Design review of a helical minibinder against an Actinosynnema histidine kinase

A tryptophan on a helix, close to a loop proline, is the landmark of this site on a histidine kinase from Actinosynnema. The rest of the surface includes a methionine, a histidine and a threonine-rich helix that ends near an arginine.

Target sequence: MTLLIPLVNLERLTEATRYDTTSPALRGKLDLLVKQSADRLGMKIGLANFVMGATTHAIASHGADTGMIEAGIPAEWSFCSRVVLTGCDYTVTDATADPSWQDTPAVTVIGARSYAGVPLVAPNGQVVGAHCVVDSKRREFDAAELAHLRESAKEIMRVMQDYRSTTEG

The starting binder has 67 residues, with two helices joined by a loop: SLSEEREEEIEELLEEYDEKSSELSRELERRVEPNGGKLTEESFEILMEMNEIFHEMAEEVREIERQ

Modelled complex:
Amino acid sequence: MTLLIPLVNLERLTEATRYDTTSPALRGKLDLLVKQSADRLGMKIGLANFVMGATTHAIASHGADTGMIEAGIPAEWSFCSRVVLTGCDYTVTDATADPSWQDTPAVTVIGARSYAGVPLVAPNGQVVGAHCVVDSKRREFDAAELAHLRESAKEIMRVMQDYRSTTEG
Amino acid sequence: SLSEEREEEIEELLEEYDEKSSELSRELERRVEPNGGKLTEESFEILMEMNEIFHEMAEEVREIERQ
């Protein structure tokens, strides 16, 4: 079963669109939060990504060396798609040694090697994306580090609520 | 109803967006794979377009919901 077919869920996708992620004020707040996660875990890159049906979009970033990570990329290239499709934390100790990733653009184009990501859960229960840390070096993650990421993800979504549109019927 | 009409309108936008983004993703894969995994100017243009259509679609959804 491909994980990408479940990504096309109208309630989930619609919830993601409600946040004005082009706001410079929001971006500044979120960039600081993902930087704090990267710094605390000793990782090069911190991100918050929305995951749509076919693409992912960084809504916050720290430490990325290329515009690719900050632009839209195919969902299949992103570890964050696994977080959204399962609703669970996801870790990769070494993508270059992982049969699921070693020959994919996540490794061959982006150069990612280690990853830890947790769900970004909206108040309505929809998983709109992931908060994650990434590095070009192998890295194991423990439960305490994942718990820190989850707390950061909750704060990310809390801040996001001030930039969420409401339905006016 | 207006609420039901808005939901259908949003669904159509999301489906159109998903179709466009899927096409761009496939085009990107076609260009990147033969080039040894290196990005060209054309590949970056595709990446930027994928991001642009997402933000355009999202703004359209928000406009519909504000009606």
């Amino acid at each position: 079963m491909t994980l990408l077919i479940p990504l096309v869920n109208l309630e989930r996708l619609t919830e993601a669109t409600r946040y004005d992620t082009t706001s410079p004020a929001l971006r500044g707040k979120l960039d600081l939060l993902v930087k704090q996660s990267a710094d605390r875990l000793g990782m090069k890159i911190g991100l918050a990504n929305f995951v749509m049906g076919a693409t992912t979009h960084a809504i916050a970033s720290h430490g990325a060396d290329t515009g690719m990570i900050e632009a839209g990329i195919p969902a299949e290239w992103s570890f964050c798609s696994r977080v959204v499709l399962t609703g669970c934390d996801y870790t990769v100790t070494d993508a270059t040694a992982d049969p699921s990733w070693q020959d994919t653009p996540a490794v061959t184009v982006i150069g990612a090697r280690s990853y830890a990501g947790v769900p970004l859960v909206a108040p309505n229960g929809q998983v709109v994306g992931a908060h994650c840390v990434v590095d070009s070096k192998r890295r194991e993650f423990d439960a305490a580090e994942l718990a820190h990421l989850r707390e950061s993800a909750k704060e990310i979504m809390r801040v996001m609520q001030d930039y969420r549109s409401t339905t006016e019927g | 109803s207006l609420s039901e009409e808005r939901e259908e309108e949003i669904e159509e936008l999301l489906e159109e967006y998903d179709e466009k983004s899927s096409e761009l993703s496939r085009e990107l894969e076609r260009r990147v794979e033969p080039n040894g995994g290196k990005l060209t100017e054309e590949s970056f243009e595709i990446l930027m377009e994928m991001n642009e259509i997402f933000h355009e679609m999202a703004e359209e959804v928000r406009e519909i919901e504000r009606q």

All structures and effects on binding here are computed predictions, not measurements. Each mutant is built from the best design so far, the incumbent, and compared with it. Edits are always in the binder, and the residues they contact are the target's.

The first mutant combines A58G and E65K in the second helix, where A58 rests on target T17 and E65 forms a salt bridge with target R18. It is far less likely to bind, by the model, and has no reliable pose. Lysine may repel the arginine, and glycine may loosen the helix.

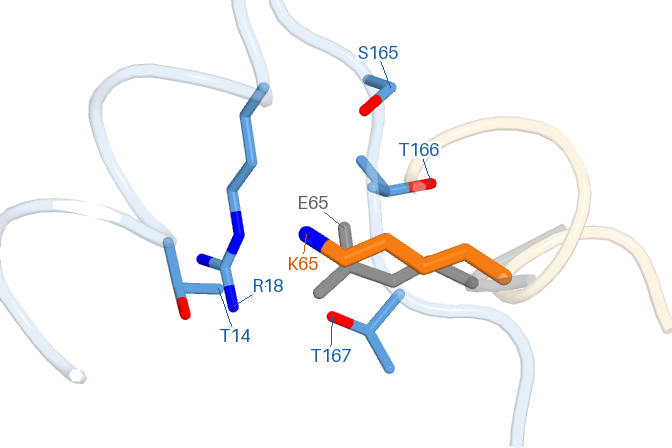
E65K near target T14, R18 and S165, with the old side chain gray, the new one orange and target residues blue, as in all close-ups. The close-ups each come from a single predicted structure, whose polar contacts are dashed; the discussion ignores those that don't recur across predictions.

L14Y and F54P replace a leucine lying against target L10 and L13 and a phenylalanine against target M52 and H57. The mutant underperforms in silico. The binder docks differently, with Y14 grazing target I5 and V8, and P54 meeting L13, M52, G53 and A54. Proline removes the aromatic ring and probably distorts the helix.

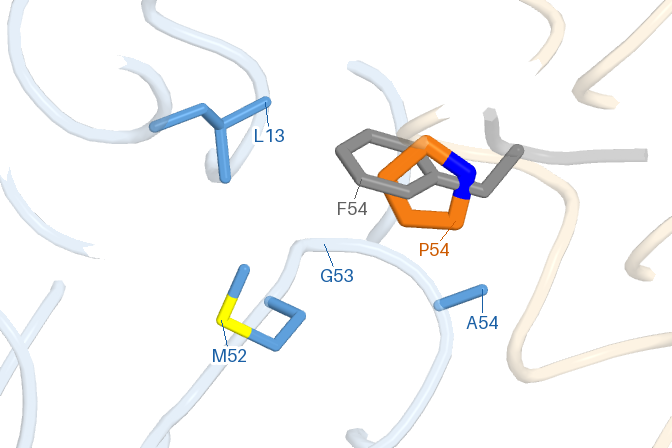
F54P with target L13, M52, G53 and A54, the old binder overlaid on the new pose.

E29V removes a negative charge near target E76, while R62F replaces an arginine that hydrogen-bonds to the backbone of target T17 and Y19 and touches R18, D20 and S165. The modelled interaction gets much weaker. V29 meets target W77, but the pose shifts and F62 finds no lasting partner. Losing the arginine's hydrogen bonds plausibly outweighs any relief from repulsion.

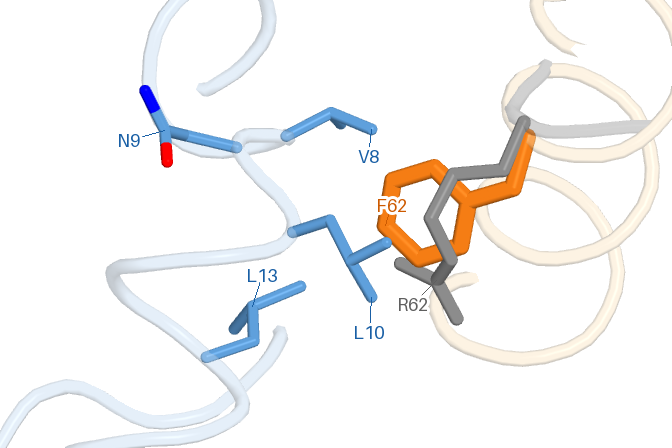
R62F with target V8, N9, L10 and L13, the old binder overlaid on the new pose.

E11D shortens a side chain touching target L10, and L14Y again changes the leucine against target L10 and L13. The pair is predicted to be very harmful, leaving no dependable pose. Tyrosine may fit this aliphatic patch poorly, and aspartate is less suited to a helix than glutamate.

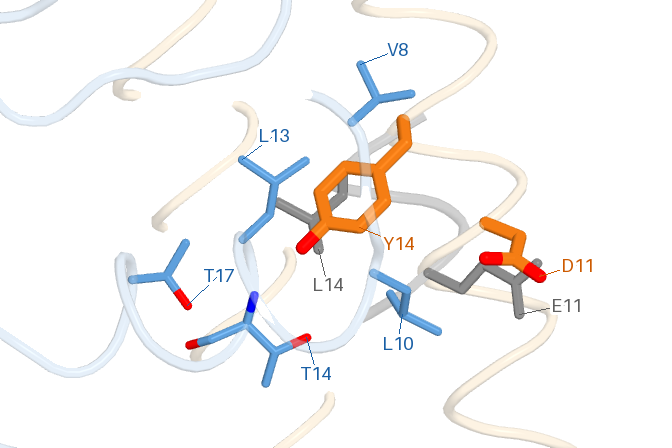
L14Y and E11D near target V8, L10, L13, T14 and T17.

Y17H alters a tyrosine that touches target M52 and hydrogen-bonds to T55 and H57, and A58M enlarges the alanine on target T17. This mutant outperforms in silico and becomes the incumbent. H17 keeps the M52 contact without the hydrogen bonds, M58 stays on T17, and binder L14 now reaches T17 too. Binder E65 gains a hydrogen bond to target S165, while binder N51 exchanges its bond to H57 for a backbone bond with A71. Methionine may fill space that alanine leaves empty, but neither edit is tested alone.

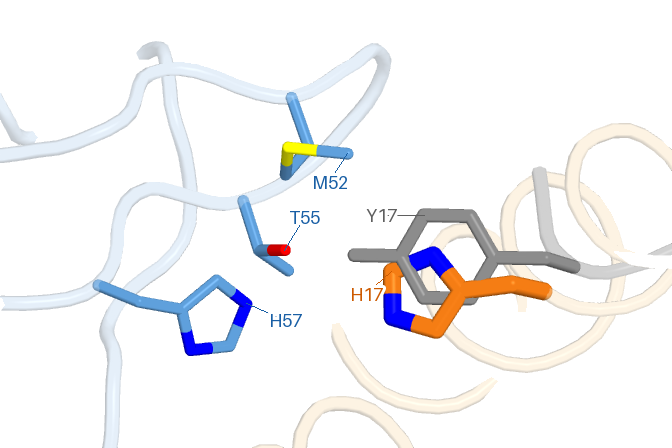
Y17H beside target M52, T55 and H57.

L14K puts a charge where leucine contacts target L10, L13, T14 and T17, and S21N enlarges a serine that only brushes target A54 and T55. Together they are predicted to destabilize the complex greatly. No convincing pose emerges, perhaps because burying lysine is costly or because position 21 has little room.

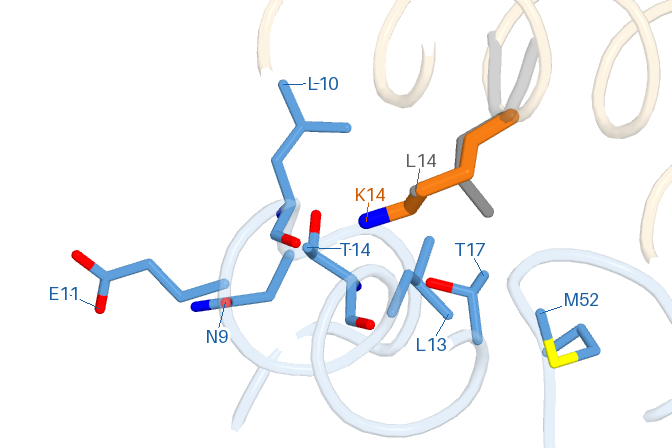
L14K near target L10, L13, T14 and T17, the mutant overlaid on the earlier pose.

L28N changes the leucine on target P74 and W77, and L39P the loop leucine on target M68 and V109. The modelled interaction gets weaker. N28 retains only W77, while P39 meets W77, P105 and V109, and binder L47 and M50 leave target I73. A polar amide probably covers the proline and tryptophan rings less well, though the stiffer loop may also contribute.

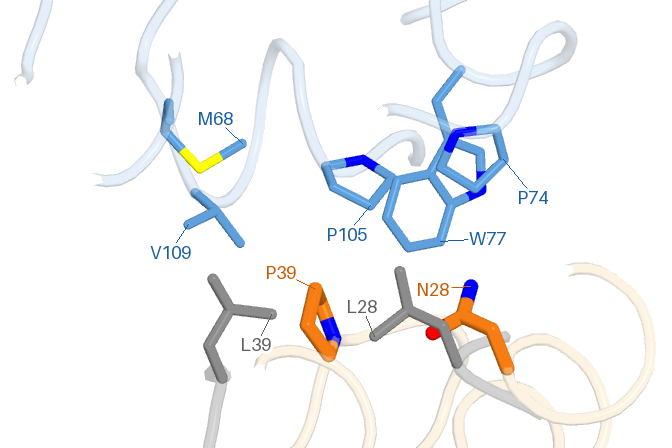
L39P and L28N among target M68, P74, W77, P105 and V109.

L47F enlarges the leucine against target I73, and F54N replaces the ring against target M52 and H57. The model rates this mutant much less likely to bind and cannot place it with confidence. Asparagine gives up a broad hydrophobic face, a likely cost, and the new ring at 47 may add crowding.

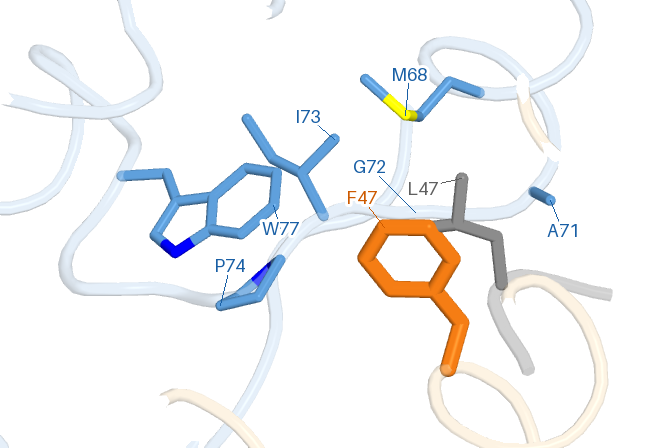
L47F near target M68, A71, G72, I73, P74 and W77.

F54S and E65S substitute serine for the ring on target M52 and H57 and for the glutamate bonded to target S165. The mutant underperforms badly in silico, without a trustworthy pose. With proline, asparagine and serine all appearing in weaker mutants, position 54 seems to need a large ring, although each comes with another edit.

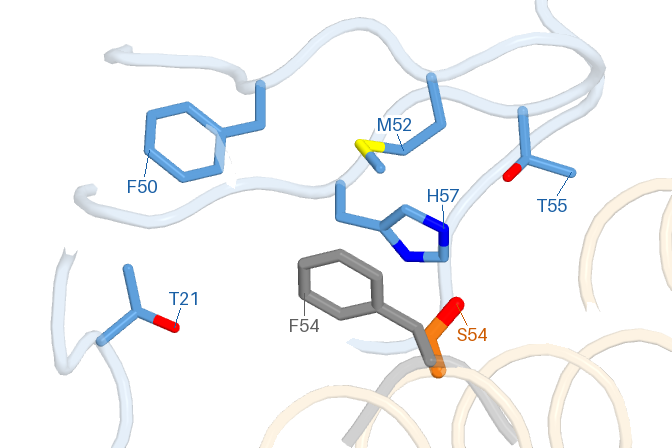
F54S near target T21, F50, M52, T55 and H57, the mutant overlaid on the earlier pose.

I10S changes a residue that skims target T14 and T17, and R62Y replaces the arginine that touches target D20 and bonds to the T17 and Y19 backbone. The combination is predicted to be strongly harmful. S10 has no consistent contact, and Y62 lies against D20 and S165 without those bonds. As with phenylalanine, a ring seems a poor substitute for arginine beside backbone oxygens and an aspartate.

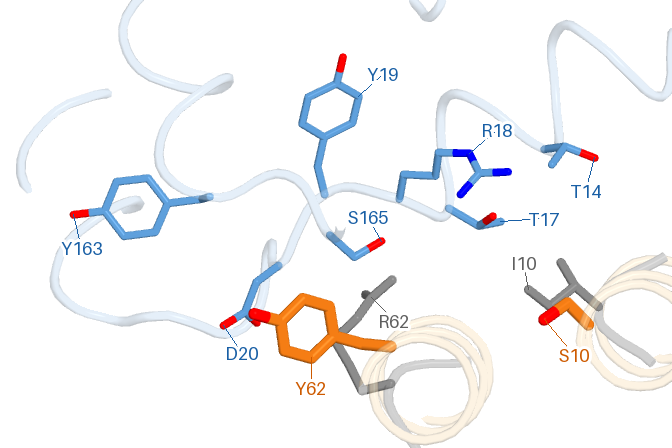
R62Y and I10S with target T14, T17, R18, Y19, D20 and S165.

S25A trims the serine on target P74, and F54Y adds a hydroxyl to the ring on target M52 and H57. The pair is predicted to be harmless but no improvement, so the incumbent stays. A25 only grazes P74, while Y54 keeps both ring contacts and hydrogen-bonds to target T21. This supports the idea that the ring is what matters at 54.

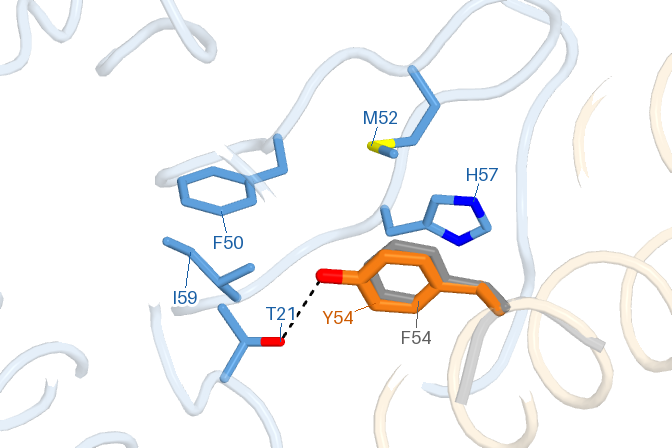
F54Y with target T21, F50, M52 and H57.

L47M replaces the leucine on target I73, and E65H the glutamate bonded to target S165. The modelled interaction gets stronger, and both edits join the incumbent. M47 contacts target M68 and A71, and its backbone hydrogen-bonds to that of G72. H65 lies against target R18 and S165. Elsewhere, binder N51 regains its bond to target H57, and binder R62 forms a salt bridge with D20. Flexible methionine may let the helix settle against the target loop, though the credit cannot be divided between the edits.

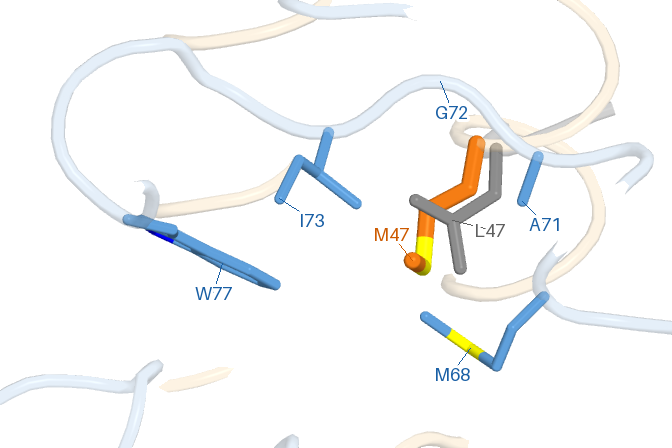
L47M with target M68, A71, G72, I73 and W77.

L28Y enlarges the leucine on target P74 and W77, and M48I branches the side chain on target E70. These edits are predicted to destabilize the complex severely. Y28 additionally reaches target P105 and I48 reaches A71, but binder V32 loses its contact with W77 and binder E29 its hydrogen bond to it. The larger ring may push its neighbours off the tryptophan.

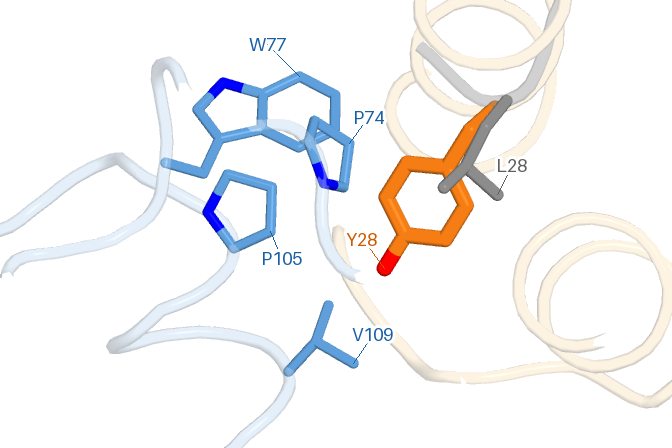
L28Y with target P74, W77, P105 and V109.

I10V shortens a residue in slight contact with target T14, and S21I enlarges the serine at the edge of target A54 and T55. By the model, binding becomes far less likely. V10 still skims T14, and I21 presses on A54 and T55. Binder H17 loses target M52, and binder E29 its bond to W77. Isoleucine may wedge the surfaces apart, which would also fit the result with asparagine here.

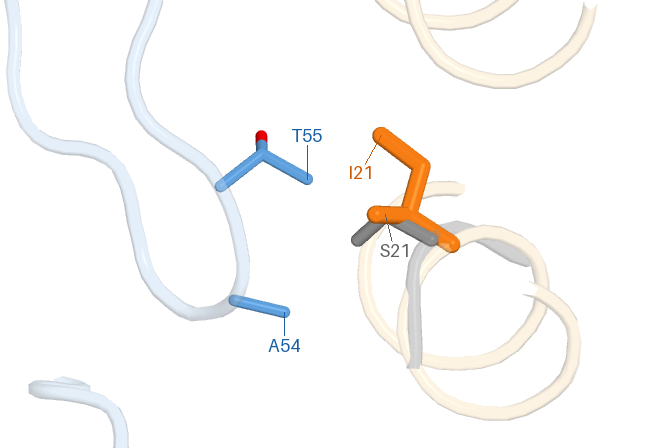
S21I beside target A54 and T55.

I10V, again at the position skimming target T14, is paired with M50F, which changes the methionine across target T55, G72, I73 and P74. This mutant underperforms in silico. V10 lightly touches T14 and T17, and binder F50 keeps all the methionine's partners. Binder N51 packs less against target E70, but the contacts offer no clear explanation.

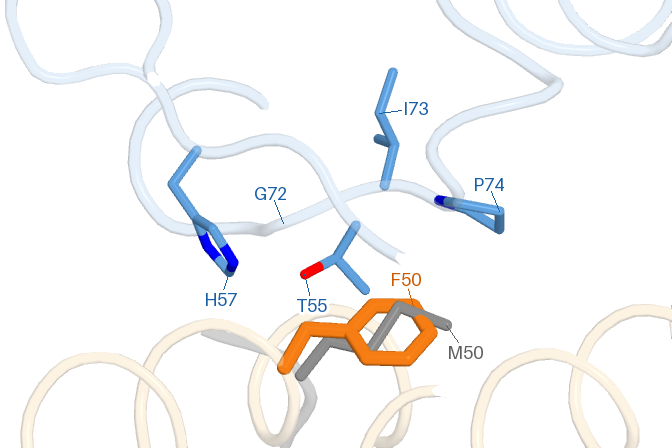
M50F with target T55, H57, G72, I73 and P74.

H17Y restores tyrosine at the position touching target M52, and V61I extends the valine on target T17. The modelled interaction is essentially unchanged, and the incumbent stands. Y17 recovers the hydrogen bonds to target T55 and H57, and I61 stays on T17, which binder M57 leaves. Either ring seems acceptable at 17, hinting that the earlier gain owes more to A58M.

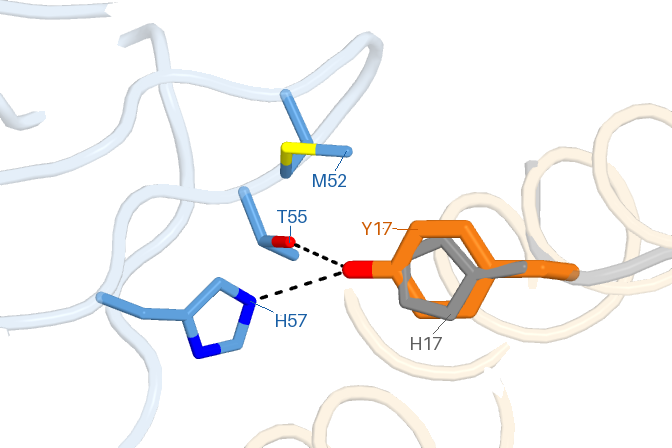
H17Y beside target M52, T55 and H57.

M50I changes the methionine on target T55, G72, I73 and P74. N51Q lengthens an asparagine that touches target E70 and A71 and hydrogen-bonds to H57 and the E70 backbone. The pair is predicted to be neutral and is not carried forward. I50 keeps only T55 and G72, while Q51 retains H57 and moves its backbone bond to G72. The preserved amide may explain the tolerance.

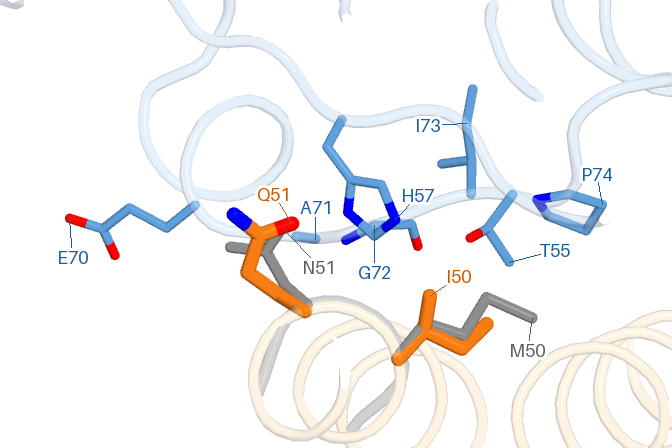
N51Q and M50I with target T55, H57, E70, A71, G72, I73 and P74.

L28F and M48F place rings where leucine meets target P74 and W77 and methionine meets target E70. The mutant is less likely to bind, by the model. F28 adds target P105 and F48 adds A71, yet binder V32 again leaves W77, and binder F44 leaves G67. As with tyrosine, extra bulk at 28 appears to displace existing packing.

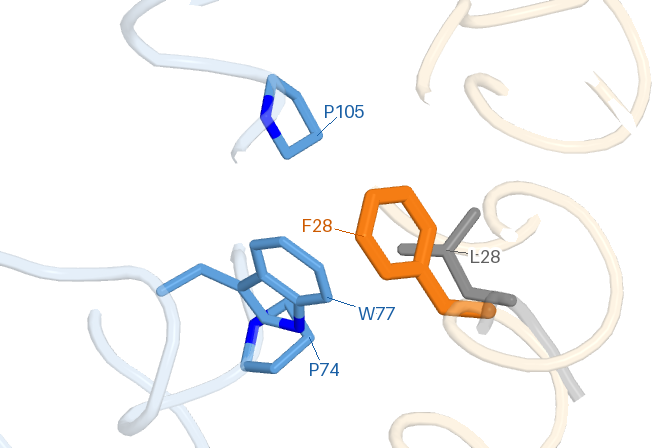
L28F with target P74, W77 and P105.

The best design carries Y17H, L47M, A58M and E65H, and outperforms the start in silico with a confidently predicted interface: SLSEEREEEIEELLEEHDEKSSELSRELERRVEPNGGKLTEESFEIMMEMNEIFHEMMEEVREIHRQ

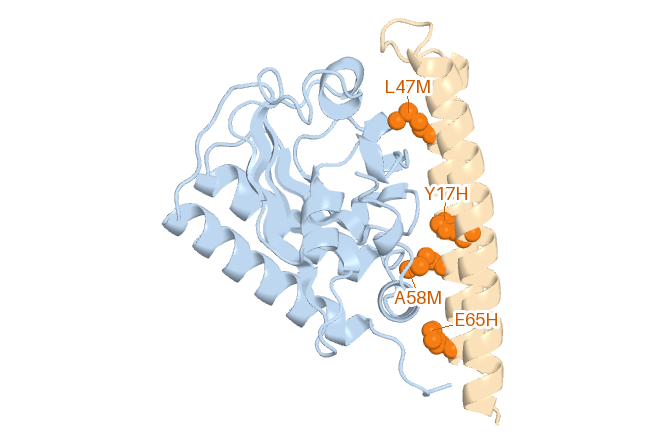
The final complex, with the target pale blue, the binder pale orange and the side chains that differ from the start as orange spheres.

Because all edits come in pairs, preferences at single positions remain inferences. The predictions favor an aromatic ring, phenylalanine or tyrosine, at binder 54 against target M52 and H57, with histidine or tyrosine at 17. Along the target helix bearing L13 and T17, they favor leucine at binder 14, methionine at 58 and valine or isoleucine at 61. Arginine at 62 suits target D20, and histidine at 65 suits R18 and S165. Across target M68 to P74, they favor methionines at binder 47, 48 and 50 and an amide at 51, with isoleucine at 50 tolerated alongside glutamine at 51. Around target W77, they favor leucine at binder 28, leaving room for E29 and V32.

They disfavor tyrosine or lysine at binder 14, larger side chains at 21, rings at 28 or 62, and proline or small polar residues at 54. Extra contacts at one position tend not to help the predicted complex when neighbouring residues lose theirs.